# Mutating a minibinder against a putative phosphopantetheine binding protein

The target was a putative phosphopantetheine binding protein from Actinomycetes.

Target sequence: MGNITTQEAQDWLIDKIAHRLGVEPSAVPPEQYFDELDLDSTEALILAGEMENWLGFELQTTALWYHPTIKDLAAHLAEEVAQRASA

Starting binder sequence: SLEELRKLREKIIKQIADLSVMAENLIIEIENSGGEEAEEYAKLLKLALRAIREDKEFLEEVMEEEERERRSGGENQ

This is the structural model for those sequences.
């Protein structure tokens, strides 16, 4: 896939999370930790699968331990896409 | 800190347990479905199993760091 910006990745994550929570995107703060969101483990796994389908590659699942907020993960995703595009 | 590492260890262990239950349930869903539906469940199962393996590797790293901090604290007395 082509490069994505941090903002594009953040918007994607917020939209998917808001959809699963049944709230408006504006109610999903990007600085909040994933473990403070009201997502159960099954929903989180489905979201992870949707993310890998969107990216077109597997992401180390430990990324969430190192990048535990939407904003941090979005920046990491943008970096991962850029690294793969330049390789 | 040691307390932060302990909390992280406990969270990883819980996630591994949750993923293991999900994997068992996904196997049951695959057995009770067919075609495209079973393929979707199989994709989720593969992801859950990969996540378990990667969480186990991270758990080992966290436990090693926890041990190092405990020994450093004991050495300082």
């Amino acid at each position: 896939m082509g490069n994505i910006t941090t903002q594009e990745a953040q918007d994607w994550l917020i939209d998917k999370i808001a959809h699963r929570l049944g709230v408006e995107p504006s109610a999903v703060p990007p600085e909040q930790y994933f473990d403070e969101l009201d997502l159960d483990s099954t929903e989180a796994l489905i979201l992870a699968g949707e993310m890998e389908n969107w990216l077109g590659f597997e992401l180390q699942t430990t990324a969430l331990w190192y990048h535990p907020t939407i904003k941090d993960l979005a920046a990491h995703l943008a970096e991962e896409v850029a690294q793969r595009a330049s390789a | 800190s040691l307390e932060e590492l302990r909390k992280l260890r406990e969270k990883i262990i819980k996630q591994i347990a949750d993923l293991s239950v999900m994997a068992e349930n996904l196997i049951i869903e695959i057995e009770n479905s067919g075609g495209e539906e079973a393929e979707e469940y199989a994709k989720l199962l593969k992801l859950a199993l990969r996540a378990i393996r990667e969480d186990k590797e991270f758990l080992e790293e966290v436990m090693e760091e926890e041990e190092r901090e405990r020994r450093s604290g004991g050495e300082n007395q």

All structures and binding effects described here were computed, and none was measured experimentally.

## The contacts around target Trp65, Thr61 and Leu45

The first variant combined p.Leu8Phe, p.Lys11Glu and p.Leu19Lys in the binder's first helix. Leu8 and Lys11 had rested on target Trp65, Lys11 also formed a salt bridge with target Asp35, and Leu19 grazed target Leu45. The predicted outcome, compared with the starting parent sequence, was a loss. Phe8 and Glu11 still met Trp65, but the salt bridge disappeared and Lys19 found no stable partner. Placing a carboxylate near Asp35 probably hurt, although that mutation was not isolated.

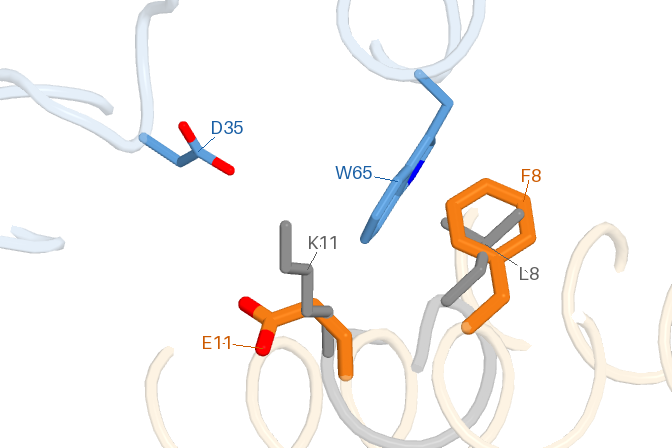
Binder mutations p.Lys11Glu and p.Leu8Phe beside target Asp35 and Trp65, with old side chains in gray, new ones in orange and target residues in blue. The close-ups each come from a single predicted structure, whose polar contacts are dashed; the text goes by what most predictions agree on, which may be fewer bonds.

Next came p.Leu19Asp with p.Glu54Asp. Leu19 had lain at the edge of target Leu45, while Glu54, in the second helix, hydrogen-bonded to both the backbone and side chain of target Thr61. With these mutations, predicted affinity fell steeply. No reliable bound arrangement emerged. Aspartate may have been too short to reach Thr61 from position 54, or too polar to sit beside Leu45 at position 19.

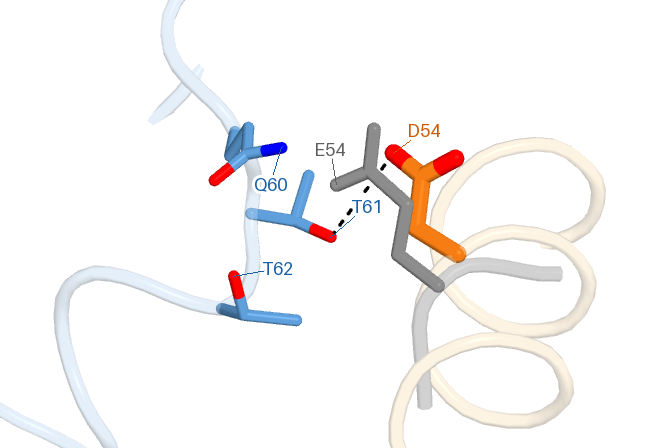
Binder mutation p.Glu54Asp with target Gln60, Thr61 and Thr62.

Another variant put p.Leu47Asn, p.Ala48Leu and p.Phe58Thr into the second helix. Leu47 had lain against target Leu45 and Ala48, the binder's own Ala48 brushed target Leu45, and Phe58 covered target Trp65 and Tyr66. Together, the mutations were predicted to make the binder far less potent than the parent sequence. It could not be placed with confidence. Losing two hydrophobic side chains and crowding a small position were both plausible causes.

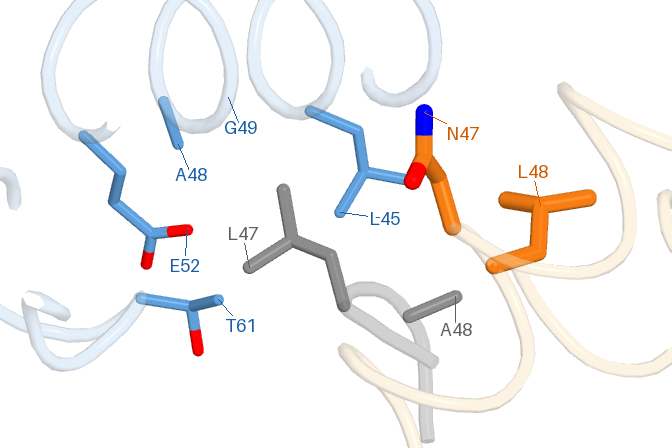
Binder mutations p.Leu47Asn and p.Ala48Leu opposite target Leu45, Ala48, Gly49, Glu52 and Thr61.

The mutations p.Lys11Asp, p.Gln15Glu and p.Leu47Ile were evaluated together. Lys11 had paired with target Asp35 and, like Gln15, touched target Trp65, while Leu47 spanned target Leu45 and Ala48. The result was a looser binder than the parent sequence in the model. Asp11 and Glu15 stayed against Trp65, and binder Glu54 picked up target Gln60, but the salt bridge was lost and Ile47 reached only Leu45. Charge repulsion near Asp35 and a poorer fit of the beta-branched isoleucine could each have contributed.

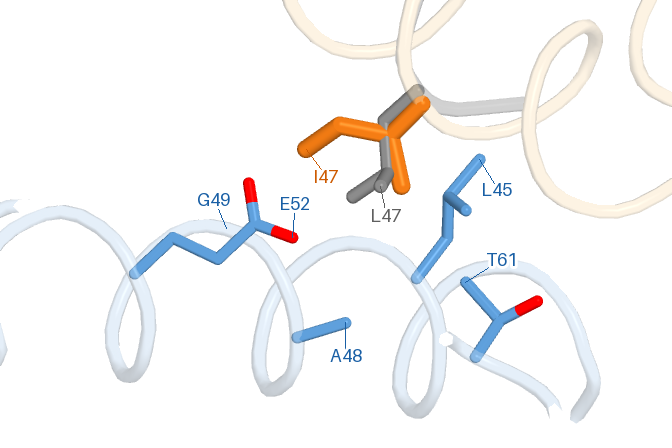
Binder mutation p.Leu47Ile near target Leu45, Ala48, Gly49, Glu52 and Thr61.

Still on the starting sequence, p.Gln15Tyr alone replaced the first-helix glutamine that leaned on target Trp65. Against that parent, the computed outcome was a gain. Tyr15 kept Trp65 and also reached target Ser41. New packing appeared elsewhere, with binder Asp18, Leu19 and Phe58 meeting target Ser41, Leu45 and Thr62, respectively. The broad, rigid ring probably filled the space between Ser41 and Trp65 and helped seat both helices. This variant became the parent sequence.

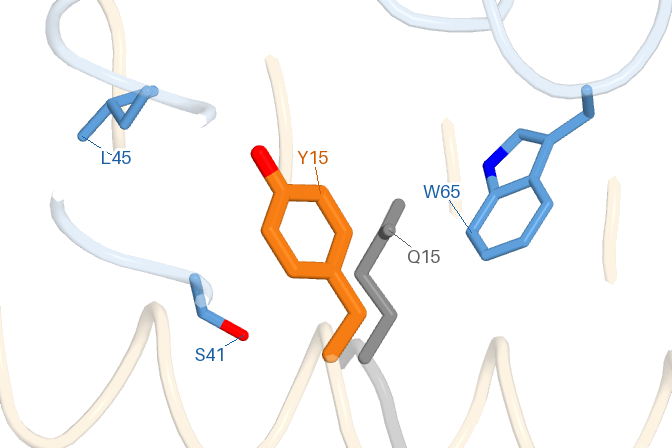
Binder mutation p.Gln15Tyr with target Ser41, Leu45 and Trp65.

## Along the target helix from Ser41 to Glu52

The mutation p.Leu47Tyr placed an aromatic ring where the second-helix leucine had touched target Leu45 and Ala48. Modelled affinity dropped sharply. Tyr47 retained both partners and added target Glu52 and Thr61, and binder Ala48 settled against target Leu45. However, binder Tyr15 and Asp18 lost their packing against target Ser41, as did Leu19 against target Leu45. The larger side chain may have levered the first helix away, so that extra local contact came at the expense of the overall fit.

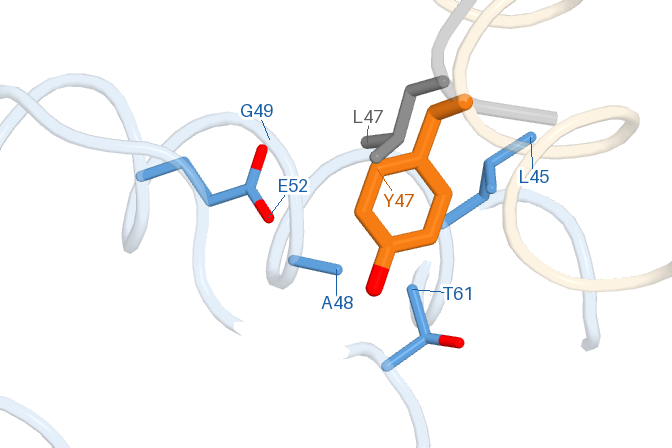
Binder mutation p.Leu47Tyr facing target Leu45, Ala48, Gly49, Glu52 and Thr61.

In the first helix, p.Met22Arg replaced a methionine lying across target Ser41, Thr42 and Leu45. It was expected to leave the binder much less potent than the parent sequence. Arg22 only skimmed Ser41 and Thr42, and binder Tyr15 and Asp18 lost their hold on Ser41, including the Asp18 hydrogen bond, although binder Ala48 gained contact with Leu45. A long, charged side chain was probably too costly to bury here.

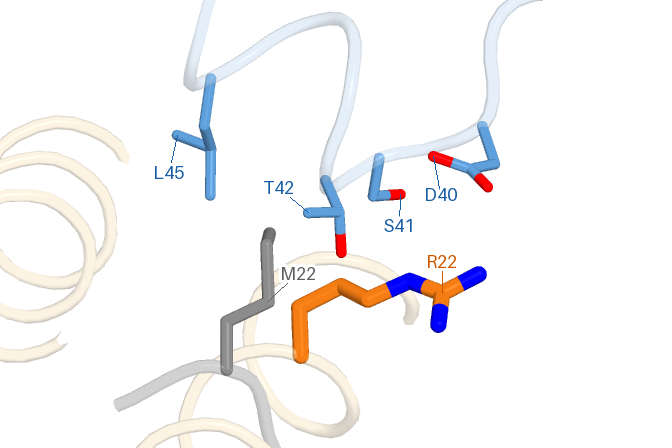
Binder mutation p.Met22Arg beside target Asp40, Ser41, Thr42 and Leu45.

The next mutation evaluated was p.Leu44His, at a second-helix position nestled against target Leu45 and Ile46. The predicted result was a far looser binder than the parent sequence. His44 made only glancing contact with either residue. A flat, polar imidazole seemed a poor substitute for leucine against two aliphatic side chains.

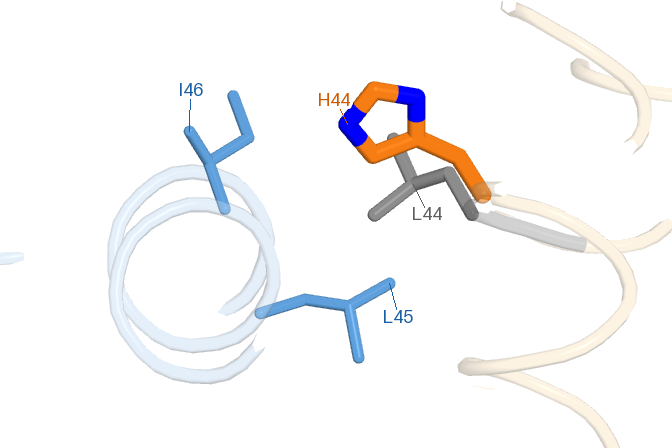
Binder mutation p.Leu44His with target Leu45 and Ile46.

## The target loop from Glu58 to Thr62

One variant paired p.Arg50Tyr with p.Glu54Asp in the second helix. Arg50 had formed salt bridges with target Glu52 and Glu58, lain along the latter, and hydrogen-bonded to the backbone of target Leu59. Glu54 had held target Thr61. Relative to the parent sequence, the predicted outcome was a large loss. The model found no dependable pose, plausibly because both polar attachments to the loop had been altered at once.

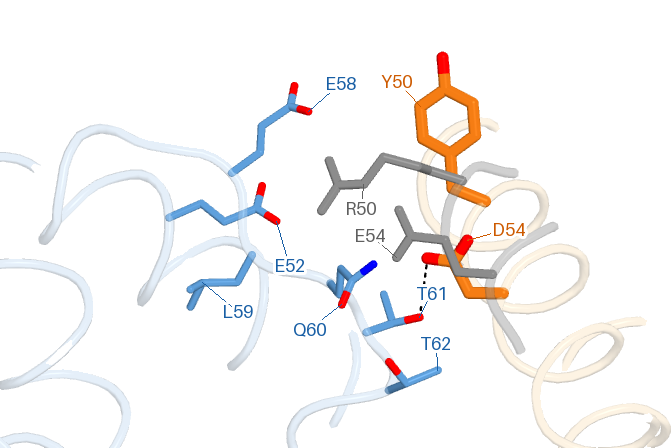
Binder mutations p.Arg50Tyr and p.Glu54Asp near target Glu52 and residues Glu58 to Thr62.

Then p.Arg50Tyr was made alone, replacing the partner of target Glu52, Glu58 and Leu59 while keeping binder Glu54. Computed affinity again plunged, and the binding pose remained uncertain. This mutation was therefore sufficient for a large loss, probably because a neutral phenol could not bridge two carboxylates as arginine had. The separate cost of p.Glu54Asp remained unknown.

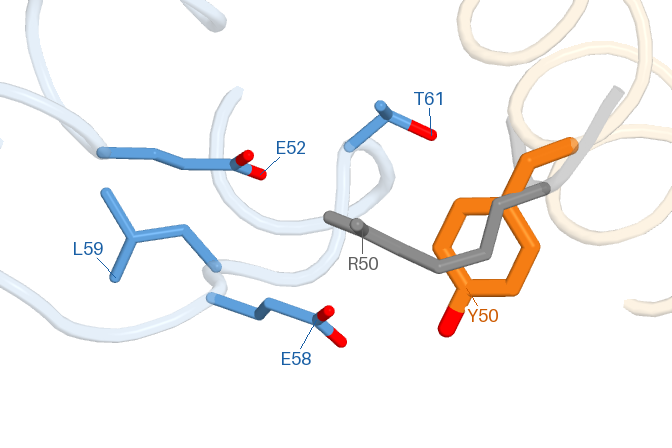
Binder mutation p.Arg50Tyr with target Glu52, Glu58, Leu59 and Thr61.

## The surface near target Ser41, Thr42 and Asp35

The following variant carried p.Met22Ile and p.Glu40Tyr. Met22 had touched target Ser41, Thr42 and Leu45, whereas Glu40, in the second helix, had no consistent partner. The pair was predicted to make the binder far more potent than the parent sequence. Ile22 kept Ser41 and Thr42, Tyr40 just brushed target Ile46, and binder Ala48 closed onto target Leu45. The compact isoleucine may have allowed closer seating, but these modest contact changes did not fully explain the gain or identify its source. Both mutations joined Tyr15 in the parent sequence.

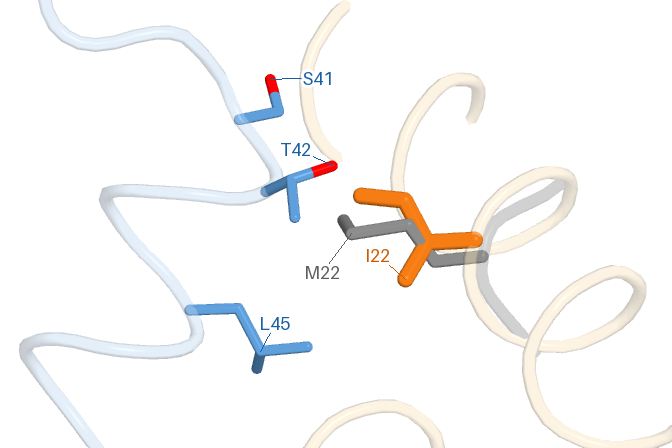
Binder mutation p.Met22Ile beside target Ser41, Thr42 and Leu45.

The first-helix mutations p.Lys11Arg, p.Ala17Ser and p.Ile27Val were then evaluated. Of the original residues, only Lys11 had steadily engaged the target, at Asp35 and Trp65. The variant was modelled to bind about as tightly as the parent sequence, which was retained. Arg11 preserved the salt bridge and lay against both partners, while Ser17 and Val27 stayed off the interface. Binder Asp55 added a hydrogen bond to target Thr61 and packing against Trp65, without evident benefit. Either positive side chain appeared adequate at position 11.

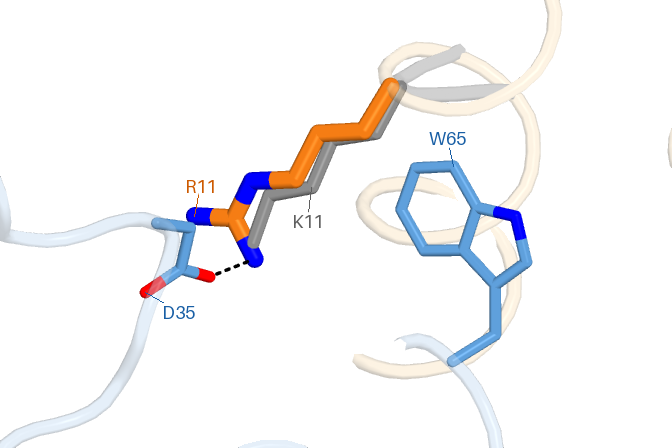
Binder mutation p.Lys11Arg with target Asp35 and Trp65.

Next, p.Tyr15Gln and p.Ile22Met restored two starting residues. Tyr15 had spanned target Ser41 and Trp65, and Ile22 had covered target Ser41 and Thr42. With both reverted, predicted affinity fell far below that of the parent sequence, and no convincing complex formed. This variant differed from the start only by Tyr40, which thus seemed unable to deliver the improvement alone. The contacts did not explain why it lacked a pose when the starting design had one.

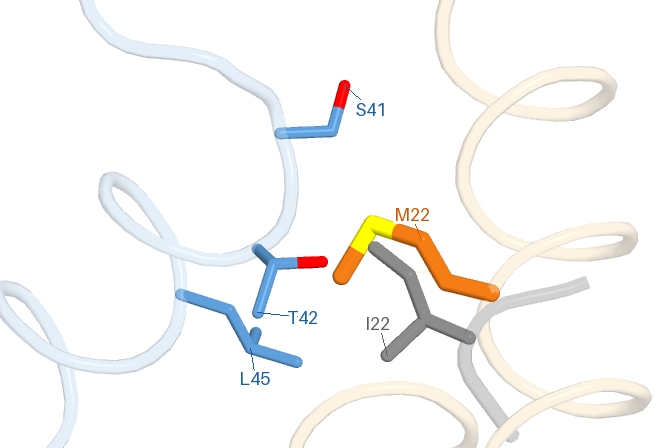
Binder mutation p.Ile22Met near target Ser41, Thr42 and Leu45.

## From target Glu52 to Trp65 and Tyr66

The mutations p.Arg50Met and p.Phe58Leu changed two second-helix contacts. Arg50 had engaged target Glu52, Glu58 and Leu59, while Phe58 sat against target Thr62, Trp65 and Tyr66. Compared with the parent sequence, the modelled outcome was a heavy loss, with no trustworthy pose. Methionine offered length without charge, and leucine offered hydrophobicity without an aromatic face, so either could have been responsible.

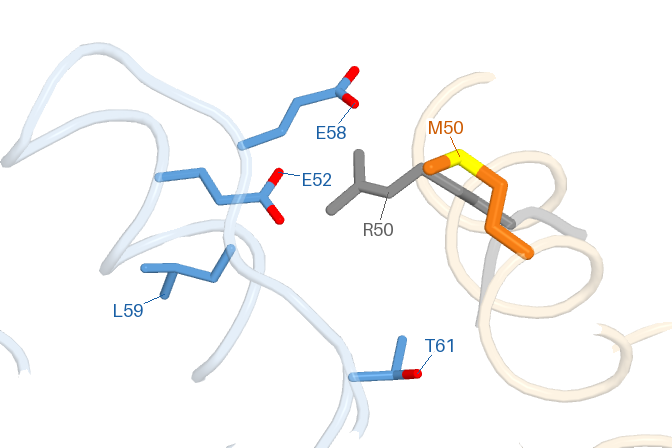
Binder mutation p.Arg50Met with target Glu52, Glu58, Leu59 and Thr61.

Another pairing, p.Arg50Tyr with p.Phe58Glu, replaced the same arginine at the target's glutamates and the same phenylalanine at its aromatic patch. It was predicted to render the binder much less potent than the parent sequence. Again the complex was poorly defined. Tyr50 had already caused a large loss in an earlier parent, so any added penalty from putting a charge against the target's rings could not be separated.

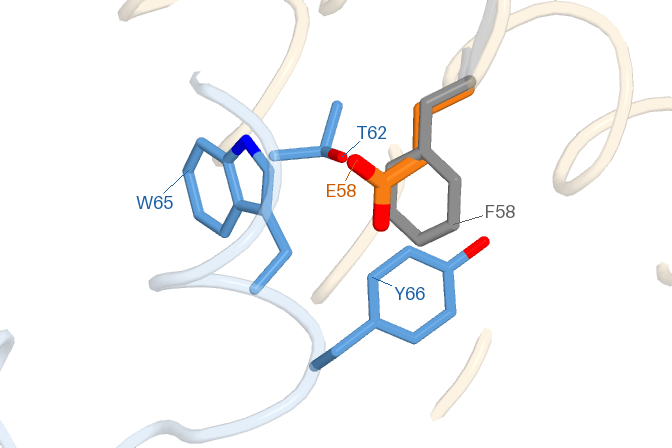
Binder mutation p.Phe58Glu near target Thr62, Trp65 and Tyr66, with the variant superimposed on the earlier design's pose.

The combination of p.Glu10Arg, p.Ile12Val and p.Asp55Asn was also evaluated. In the first helix, Glu10 had made no lasting target contact and Ile12 had touched target Trp65, to which Asp55 hydrogen-bonded from the second helix. The predicted result was a tighter binder than the parent sequence. Arg10 remained unengaged, Val12 kept Trp65, and Asn55 hydrogen-bonded to both Trp65 and target Thr61. An amide can donate and accept hydrogen bonds without burying a charge, which may have suited this site. Still, Asn55 was not tested alone, and Asp55 had once reached Thr61 with no overall gain. All three mutations were kept.

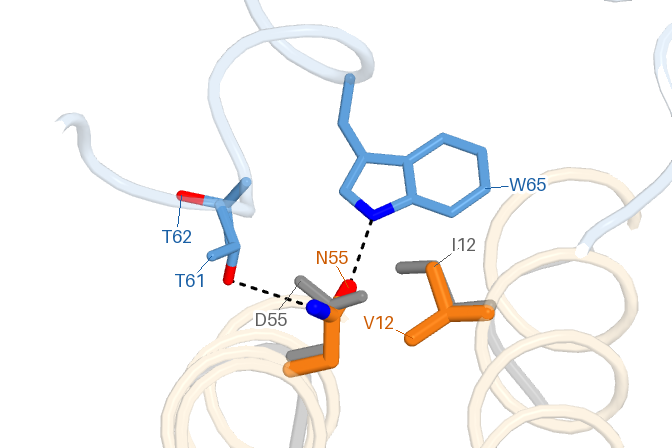
Binder mutations p.Asp55Asn and p.Ile12Val with target Thr61, Thr62 and Trp65.

## The interface as a whole

The best design carried p.Glu10Arg, p.Ile12Val, p.Gln15Tyr, p.Met22Ile, p.Glu40Tyr and p.Asp55Asn. It had a confidently modelled interface and was predicted to bind far better than the start.

Final binder sequence: SLEELRKLRRKVIKYIADLSVIAENLIIEIENSGGEEAEYYAKLLKLALRAIRENKEFLEEVMEEEERERRSGGENQ

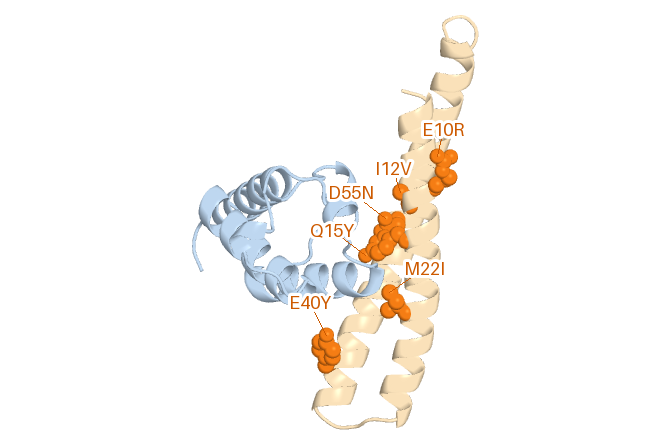
The whole final complex, with the target in pale blue, the binder in pale orange and side chains that differ from the start as orange spheres.

The predictions favored a binder that surrounded target Trp65 with Leu8, Lys11, Val12, Tyr15 and Phe58, plus a hydrogen bond from Asn55. Tyrosine at position 15 had the clearest support, as the only improvement made by a single mutation. Along target Ser41 to Ala48, the preferred binder side chains were aliphatic and modest in size: Leu19, Ile22, Leu44, Leu47 and Ala48, although Ile22 shared its gain with Tyr40.

Around that core, the favored designs kept binder Arg50 against target Glu52 and Glu58, and lysine or arginine at position 11 against target Asp35. Binder Asp18 and Glu54 hydrogen-bonded to target Ser41 and Thr61, respectively. In the final model, binder Lys43 and Glu61 did the same with target Asn53 and Tyr66.

The predictions argued most directly against arginine at binder position 22, histidine at 44, and tyrosine at 47 or 50. Acidic residues at 11, charges at 19, a shortened Glu54 and removal of the Phe58 ring also looked best avoided, although those were seen only alongside other mutations.